Student: The target is a bacterial methylated-DNA--[protein]-cysteine S-methyltransferase: MLGCITFIKNVKKNSFAERVRDAVRQIPRGETRSYREVARAIGHPGAARAVGTVMKNNHDLSVPCHRVIRANGEIGGFNRGGSEAKKKLLKLESAI

The starting binder is an antibody Fv: VH: QVQLQESGAELVRPGASVKLSCKASGYTDTDYDDNWVKQRPGQGLEWIGNIYNLYGNINYNQKFKDKATLTVDKSSNTAYIQLSSPTSEDSAVYYCTRRYNGNDYWGQGTTLTVSA VL: DIQLTQSPALMSASPGEKVTMTCSASSSVDKMYWYQQKPRSSPKPWIYLTSKLASGVPARFSGSGSGTSYSLTISSMEAEDAATYYCQQRELTPYTFGGGTKLELK

Predicted starting complex, target first:
């Protein structure tokens, strides 16, 4: 088995943060999800605040974290230019 | 603006695999998802599954996981649904849809009839 | 899976009557989507994000609701509104539809 390590890829369980990022990557242009919706999608329906923390700390540009907003429709914060930049992106995508 | 053109009506015998197509026109990037929906005669709508095209993620309704295979050909901008081992229960209209940039586009539907 | 139950399954309304139909979800959702379908036609997006009208939808239509209870209302029935209406949730896969409400002109 040791000689097959390079053939058998190491399978790492997705951390909570990786599951959040993967779920957010699947939000299409022109749509939004709430933090609660993302938490629910990854099997942790009570974890909306933790989802927000993952988005706040995210620097992976493949993750469209601007598409995650509050359940009441408020835009919320955005670590790439604040709430104004986030609103601009959402309007450009026709998501709001 | 996106238009979805589905393949023509199909009449197949039980067990003969069939592949339906949905060609998209109009320019988009790949940041969209394509969905398939089934409607049996006189019945409601059933969501079969989707492909999120940017990363290739596929989600199936468990009811259809052993029946349907969803694929896309990005070079021709065409989505496909393949139905394995069709029975009379698979006789239905099959719709493709695309959600992109705030819009929900629908094809005209393909009627599949599975007969003895 | 989130089950959507539409009520009533079948209803009639005369021109000018107010029409209200409901969509109940088996667990809470943040948004609801509605489609209009006429015979031999594909479903048409009708109401999105619970309350926003799709392009070309007459202003007599409205949508409302939250949690597990959503509704579509026609303030004054017109003959062209006779159709089947479906609700859909897009929060959790499978993105289920309701069973439909068939609205007939009386």
């Amino acid at each position: 088995m040791l000689g097959c390590i390079t053939f058998i890829k190491n399978v790492k369980k997705n951390s909570f943060a990786e599951r959040v990022r993967d779920a957010v990557r699947q939000i299409p242009r022109g749509e939004t999800r709430s933090y609660r919706e993302v938490a629910r999608a990854i099997g942790h329906p009570g974890a909306a605040r933790a989802v927000g923390t993952v988005m706040k700390n995210n620097h992976d540009l493949s993750v469209p974290c601007h598409r995650v907003i509050r359940a009441n429709g408020e835009i919320g914060g955005f670590n790439r230019g604040g709430s104004e930049a986030k609103k601009k992106l959402l309007k450009l995508e026709s998501a709001i | 603006q996106v238009q979805l053109q589905e393949s023509g009506a199909e009449l197949v015998r039980p067990g003969a695999s069939v592949k339906l197509s949905c060609k998209a026109s109009g320019y988009t990037d790949t940041d969209y998802d394509d969905n398939w929906v089934k409607q049996r005669p006189g019945q409601g709508l059933e969501w079969i599954g989707n492909i999120y095209n940017l990363y290739g993620n596929i989600n199936y309704n468990q009811k259809f996981k052993d029946k349907a295979t969803l694929t896309v050909d990005k070079s021709s901008n065409t989505a496909y649904i393949q139905l394995s081992s069709p029975t009379s229960e698979d006789s239905a209209v099959y719709y493709c849809t695309r959600r992109y940039n705030g819009n929900d586009y629908w094809g005209q539907g393909t009627t599949l009839t599975v007969s003895a | 899976d989130i089950q959507l139950t539409q009520s009533p399954a079948l209803m009639s309304a005369s021109p000018g009557e107010k029409v209200t139909m409901t969509c109940s979800a088996s667990s809470s959702v943040d948004k609801m989507y509605w489609y209009q379908q006429k015979p031999r036609s594909s479903p048409k997006p009708w109401i999105y994000l619970t309350s926003k009208l799709a392009s070309g939808v007459p202003a007599r239509f409205s949508g409302s609701g939250s949690g597990t209870s959503y509704s579509l209302t026609i303030s004054s029935m017109e003959a062209e509104d006779a159709a089947t209406y479906y609700c859909q949730q897009r929060e959790l896969t499978p993105y289920t539809f309701g069973g439909g409400t068939k609205l007939e002109l009386k």

How does it sit, numbering each chain sequentially?

Tutor: All structures and outcomes here are computed predictions, untested by experiment. The heavy chain gathers around target Arg29: heavy Asp31 and Asn101 hydrogen-bond to its backbone, and heavy Tyr100 lies against it. Heavy Tyr52, Tyr55 and Asn57 cover the area around target Arg25 and Gln26. The light chain faces a charged helix, where light Asp30, Lys31 and Glu91 meet target Arg36, Glu37 and Arg40.

Student: Consider light Thr93 to Leu. Does it raise, lower or preserve binding?

Tutor: It roughly preserves predicted binding. Neither side chain holds a steady target contact from this CDR-L3 position. Light Lys31 gains a hydrogen bond to the backbone of target Thr32, but the start remains the working design.

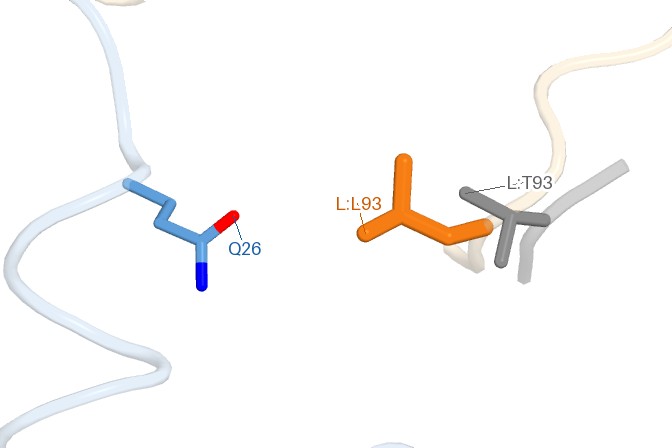
Light Thr93 to Leu near target Gln26, with the old side chain gray, the new orange and the target blue. Here and below, any dashes link polar atoms that lie close in one sampled model; the text follows the consensus of the predictions, so the two can differ.

Student: Tell me what light Glu91 to Lys does to affinity.

Tutor: It lowers predicted affinity. This CDR-L3 glutamate forms salt bridges with target Arg36 and Arg40. Lysine probably replaces that attraction with repulsion, and the candidate has no reliable placement.

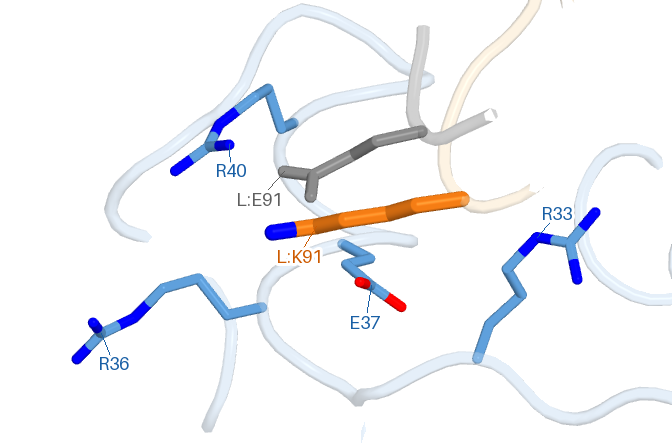
Light Glu91 to Lys, with target Arg36, Glu37 and Arg40.

Student: Do heavy Ile58 to Thr, light Glu91 to Asp and light Tyr95 to Pro strengthen or weaken the complex?

Tutor: They weaken the modelled complex, leaving its arrangement uncertain. Of the three original residues, only the glutamate steadily contacts the target. Aspartate keeps its charge but may fall short of the arginines, or proline may distort CDR-L3.

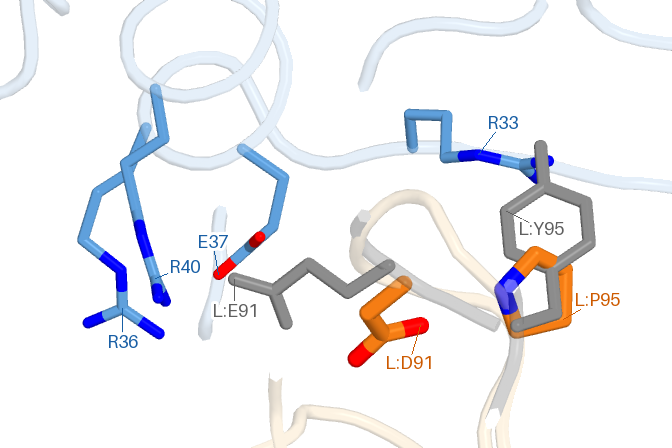
Light Glu91 to Asp and Tyr95 to Pro, with target Arg36 and Arg40.

Student: Consider light Glu91 to Arg. Does binding rise, fall or hold?

Tutor: It is predicted to fall. No dependable pose emerges, but as with lysine, a positive charge probably suits target Arg36 and Arg40 poorly, even with target Glu37 nearby.

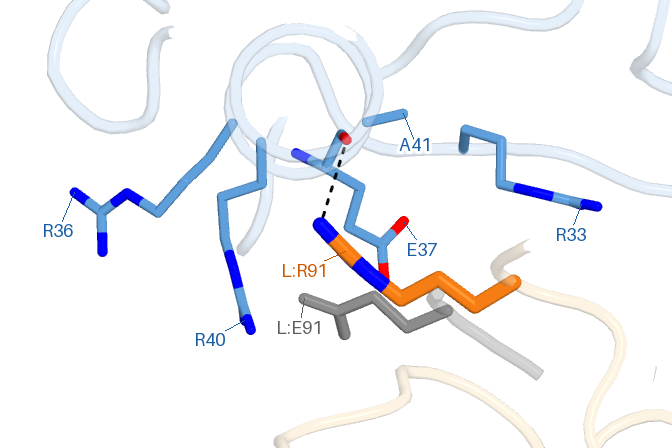
Light Glu91 to Arg, with target Arg36, Glu37 and Arg40.

Student: What do heavy Asp31 to Tyr, Tyr55 to Phe and Asn57 to Asp do to affinity?

Tutor: They lower expected affinity, and the pose is unresolved. Tyrosine cannot keep heavy Asp31's salt bridge to target Arg67, and phenylalanine lacks the hydroxyl that likely bonds to target Ser62's backbone. The new aspartate also puts charge beside target Gln26. Any of these could matter.

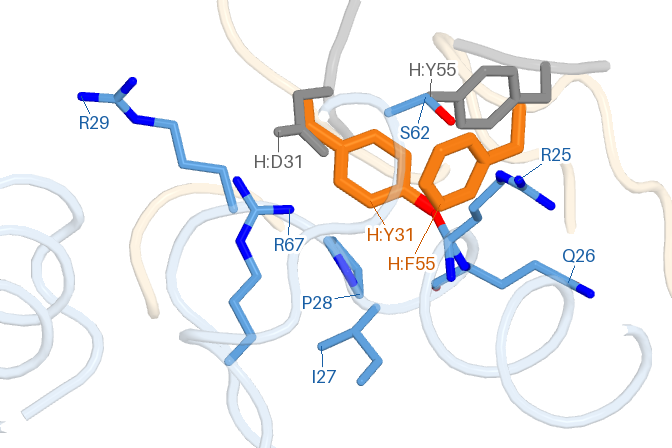
Heavy Asp31 to Tyr and Tyr55 to Phe, laid onto the earlier pose near target Arg29, Ser62 and Arg67.

Student: Do heavy Asn59 to Arg, heavy Tyr100 to Asn and light Ser28 to Leu strengthen or weaken the complex?

Tutor: They weaken it in the prediction, with no clear placement. The original residues respectively graze target Gln26, rest against Arg29 and make a backbone hydrogen bond to Arg40. Losing the aromatic ring may hurt, as may the added bulk elsewhere.

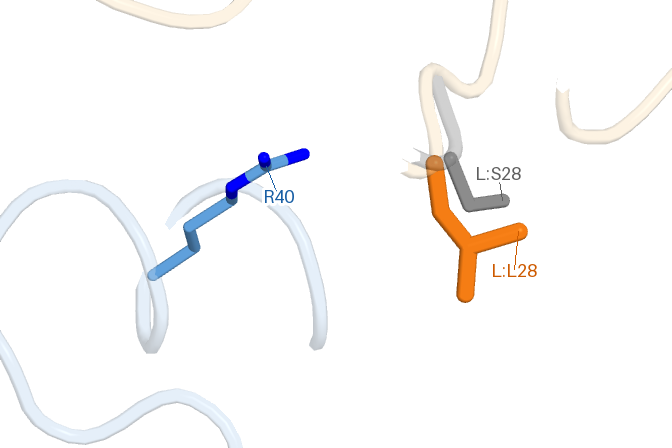
Light Ser28 to Leu, laid onto the earlier pose beside target Arg40.

Student: Consider heavy Asp31 to Pro, heavy Asn101 to Arg and light Asp30 to Gly. What happens to binding?

Tutor: Predicted binding drops, and the geometry becomes doubtful. The acids pairing with target Arg67 and Arg36 disappear, while a positive charge arrives beside target Arg29. All plausibly suit this arginine-rich surface poorly.

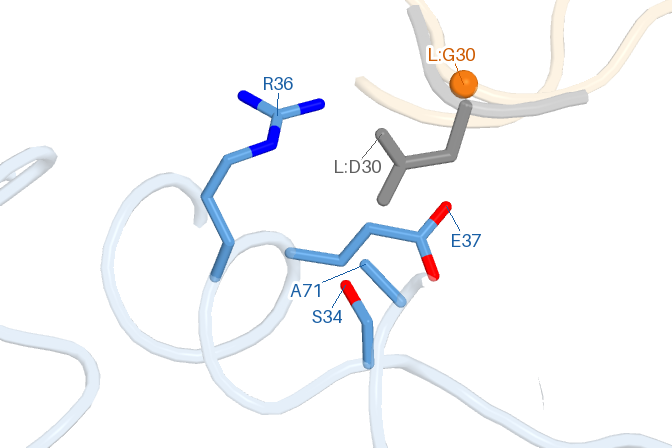
Light Asp30 to Gly, laid onto the earlier pose near target Ser34, Arg36 and Glu37.

Student: Tell me what heavy Asp31 to Glu, heavy Asn101 to Asp and light Arg90 to Asn do to affinity.

Tutor: They lower computed affinity. Both heavy positions bond to target Arg29's backbone, whereas light Arg90 only brushes target Glu31 and Arg33. The new charges look compatible, so fit may be at fault, but there is no trustworthy pose to tell.

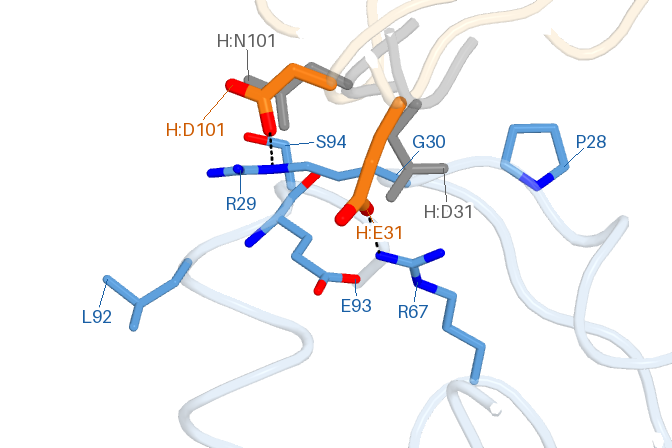
Heavy Asn101 to Asp and Asp31 to Glu, with target Arg29 and Arg67.

Student: Does light Tyr95 to Asp strengthen or weaken the complex?

Tutor: It weakens the predicted complex and leaves it ill-defined. Contacts do not explain this, since the tyrosine has no lasting one with the target. Its ring may support the binder's own loops.

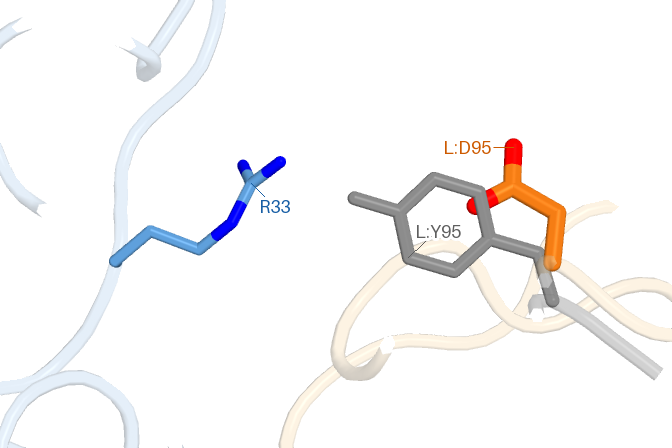
Light Tyr95 to Asp, with target Arg33.

Student: Consider heavy Gly102 to Asp. Does it raise, lower or preserve binding?

Tutor: It lowers modelled binding, with no settled pose. This CDR-H3 glycine skims target Arg29, Gly30, Glu93 and Ser94. Aspartate may crowd that space or repel the glutamate.

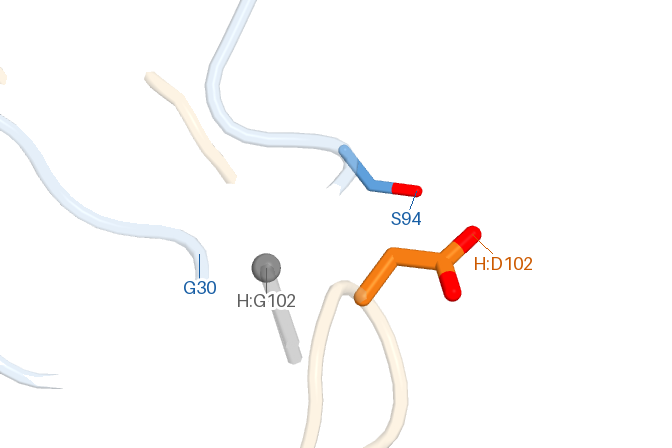
Heavy Gly102 to Asp, with target Gly30 and Ser94.

Student: What do heavy Asp31 to Asn, heavy Asn101 to Gln and light Arg90 to Trp do to affinity?

Tutor: They lower predicted affinity, and placement is uncertain. Asparagine gives up the charge that pairs with target Arg67, glutamine lengthens a partner of target Arg29, and tryptophan adds bulk near target Arg33. Their effects cannot be separated.

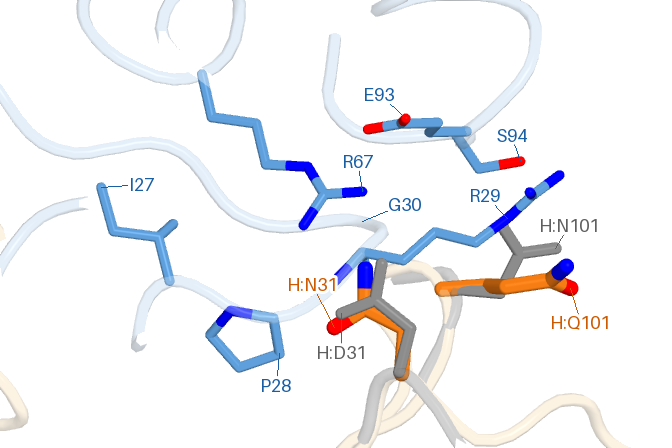
Heavy Asp31 to Asn and Asn101 to Gln, laid onto the earlier pose near target Arg29 and Arg67.

Student: Do heavy Asn101 to Glu, light Asp30 to Glu and light Arg90 to Ser strengthen or weaken the complex?

Tutor: They strengthen the modelled complex, and all three enter the working design. Heavy Glu101 keeps the backbone bond to target Arg29 and adds packing and a salt bridge. Light Glu30 retains its bonds to target Ser34 and Arg36, while light Ser90 removes a positive charge near target Arg33.

Elsewhere, heavy Asp31 loses a hydrogen bond to target Arg29, and heavy Arg99 loses both its salt bridge to target Glu31 and its unfavorable closeness to target Arg33. The new salt bridge is a plausible source of the gain, but no candidate isolates it.

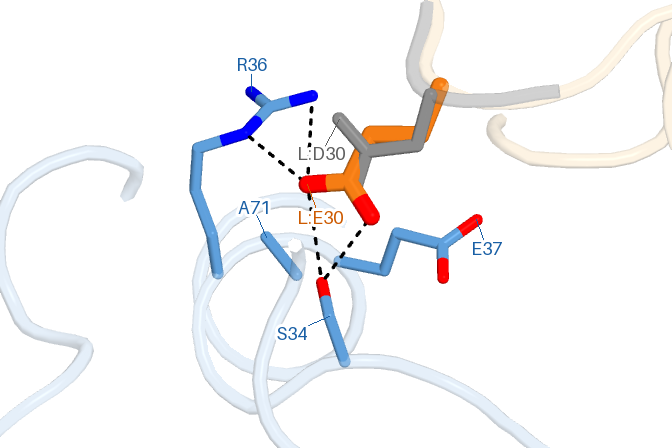
Light Asp30 to Glu, with target Ser34, Arg36 and Glu37.

Student: Consider heavy Asp34 to Asn. Does binding rise, fall or hold?

Tutor: Predicted binding rises, and the mutation is kept. Neither residue at this CDR-H1 position steadily touches the target, so contacts give no explanation. Removing the charge might settle the binder's loops.

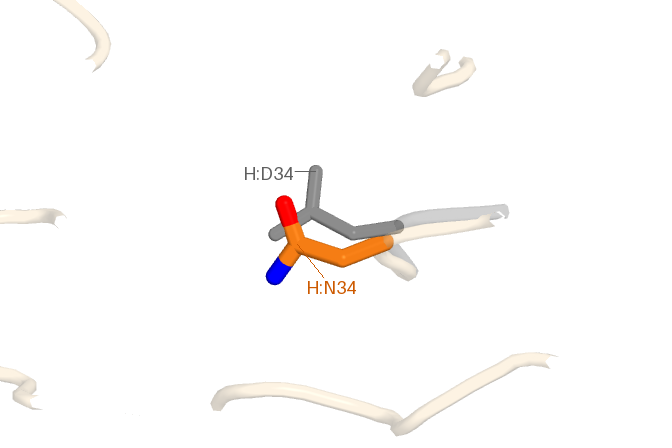
Heavy Asp34 to Asn, with no target residue close enough to draw.

Student: Tell me what heavy Asp29 to Ala, light Glu30 to Asp and light Glu91 to Tyr do to affinity.

Tutor: They lower expected affinity sharply, leaving no convincing pose. Heavy Asp29 only grazes target Arg29, and light position 30 returns to its starting acid. Losing light Glu91's salt bridges to target Arg36 and Arg40 is the likeliest cause, given its earlier replacements.

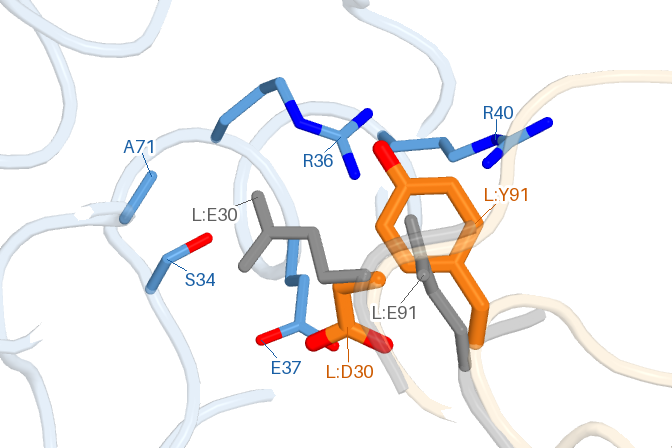
Light Glu91 to Tyr and Glu30 to Asp, laid onto the earlier pose near target Arg36 and Arg40.

Student: Do heavy Tyr52 to His, Asn59 to Asp and Tyr100 to Phe strengthen or weaken the complex?

Tutor: They greatly weaken the predicted complex. Histidine still lies against target Gln26, and phenylalanine against target Arg29. In the working design heavy Asn59 hydrogen-bonds to target Gln26, which aspartate scarcely reaches, perhaps because its side chain cannot donate a hydrogen bond. That modest change does not fully explain so large a drop.

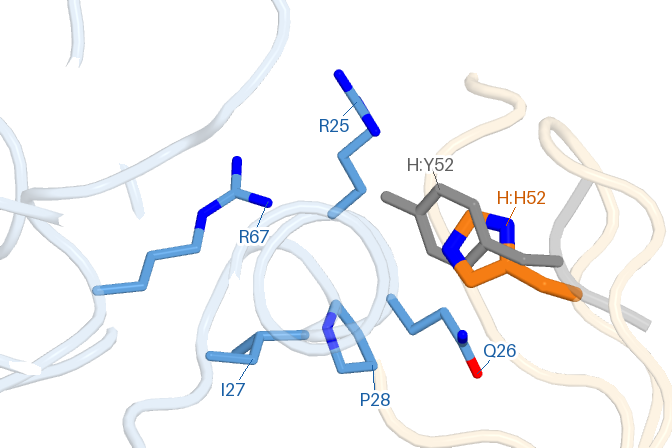
Heavy Tyr52 to His, with target Arg25, Gln26 and Pro28.

Student: Consider heavy Arg99 to Leu. Does it raise, lower or preserve binding?

Tutor: It lowers computed binding steeply, and the pose becomes unreliable. This CDR-H3 arginine rests against target Glu31, though no longer through a salt bridge. A shorter, nonpolar leucine probably makes a poor neighbor for that acid.

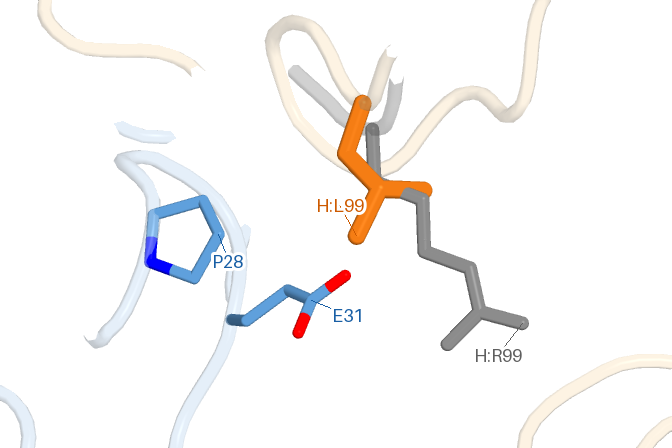
Heavy Arg99 to Leu, laid onto the earlier pose near target Pro28 and Glu31.

Student: What do light Lys31 to Arg, Thr93 to Leu and Pro94 to Leu do to affinity?

Tutor: They raise predicted affinity and join the working design. Light Arg31 keeps the salt bridge to target Glu37, despite lying near target Arg33. Light Leu93 now nestles against target Gln26 and Ala41, and light Leu92 reaches target Ala23. Light position 94 still makes no steady contact, but since light Leu93 alone changed little earlier, removing the proline may let the loop shift.

Light Glu30 also gains a salt bridge to target Arg40, and light Ser90 a backbone hydrogen bond to target Arg33. In exchange, light Ser27 and Ser28 release target Arg40, and light Glu91 loses its bridge to target Arg36. No single mutation can take the credit.

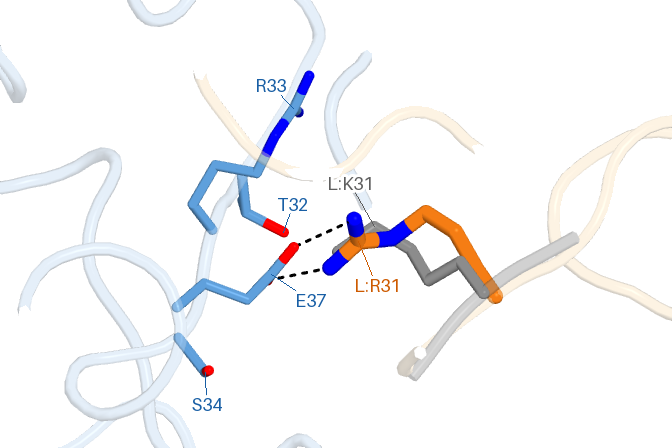
Light Lys31 to Arg, with target Arg33 and Glu37.

Student: Which design is best overall?

Tutor: That last candidate, which is predicted to bind far better than the start, with a confidently modelled interface. It carries heavy Asn34 and Glu101, plus light Glu30, Arg31, Ser90, Leu93 and Leu94: VH: QVQLQESGAELVRPGASVKLSCKASGYTDTDYDNNWVKQRPGQGLEWIGNIYNLYGNINYNQKFKDKATLTVDKSSNTAYIQLSSPTSEDSAVYYCTRRYEGNDYWGQGTTLTVSA VL: DIQLTQSPALMSASPGEKVTMTCSASSSVERMYWYQQKPRSSPKPWIYLTSKLASGVPARFSGSGSGTSYSLTISSMEAEDAATYYCQQSELLLYTFGGGTKLELK

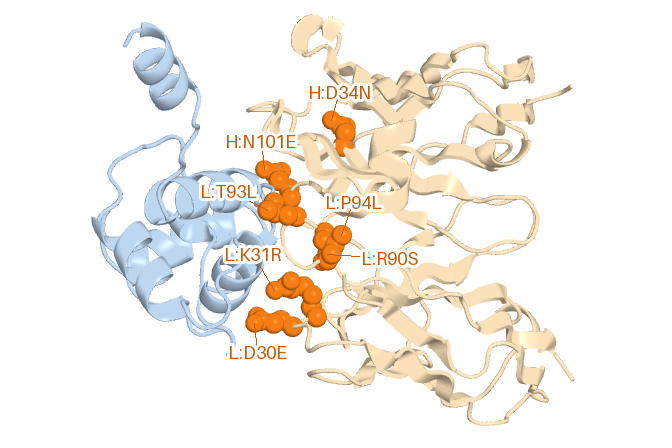
The final complex, with the target pale blue, the binder pale orange and side chains that differ from the start as orange spheres.

Student: So what does this target want from a binder?

Tutor: The predictions favor acids facing its arginines: heavy Asp31 at target Arg67, heavy Glu101 at target Arg29, light Glu30 at target Arg36 and Arg40, and light Glu91 at target Arg40. They favor long basic side chains facing its acids, with heavy Arg99 at target Glu31 and light Arg31 at target Glu37.

Around these, the favored design uses heavy Tyr52, Tyr55 and Tyr100 for packing, the amides of heavy Asn57 and Asn59 for hydrogen bonds, and light Leu92 and Leu93 for nonpolar contact around target Ala41. Away from the target, heavy position 34 prefers asparagine to aspartate.

Single mutations argue against a positive charge at light 91, leucine at heavy 99, and aspartate at heavy 102 or light 95. Preferences drawn from grouped mutations or contacts alone are less certain.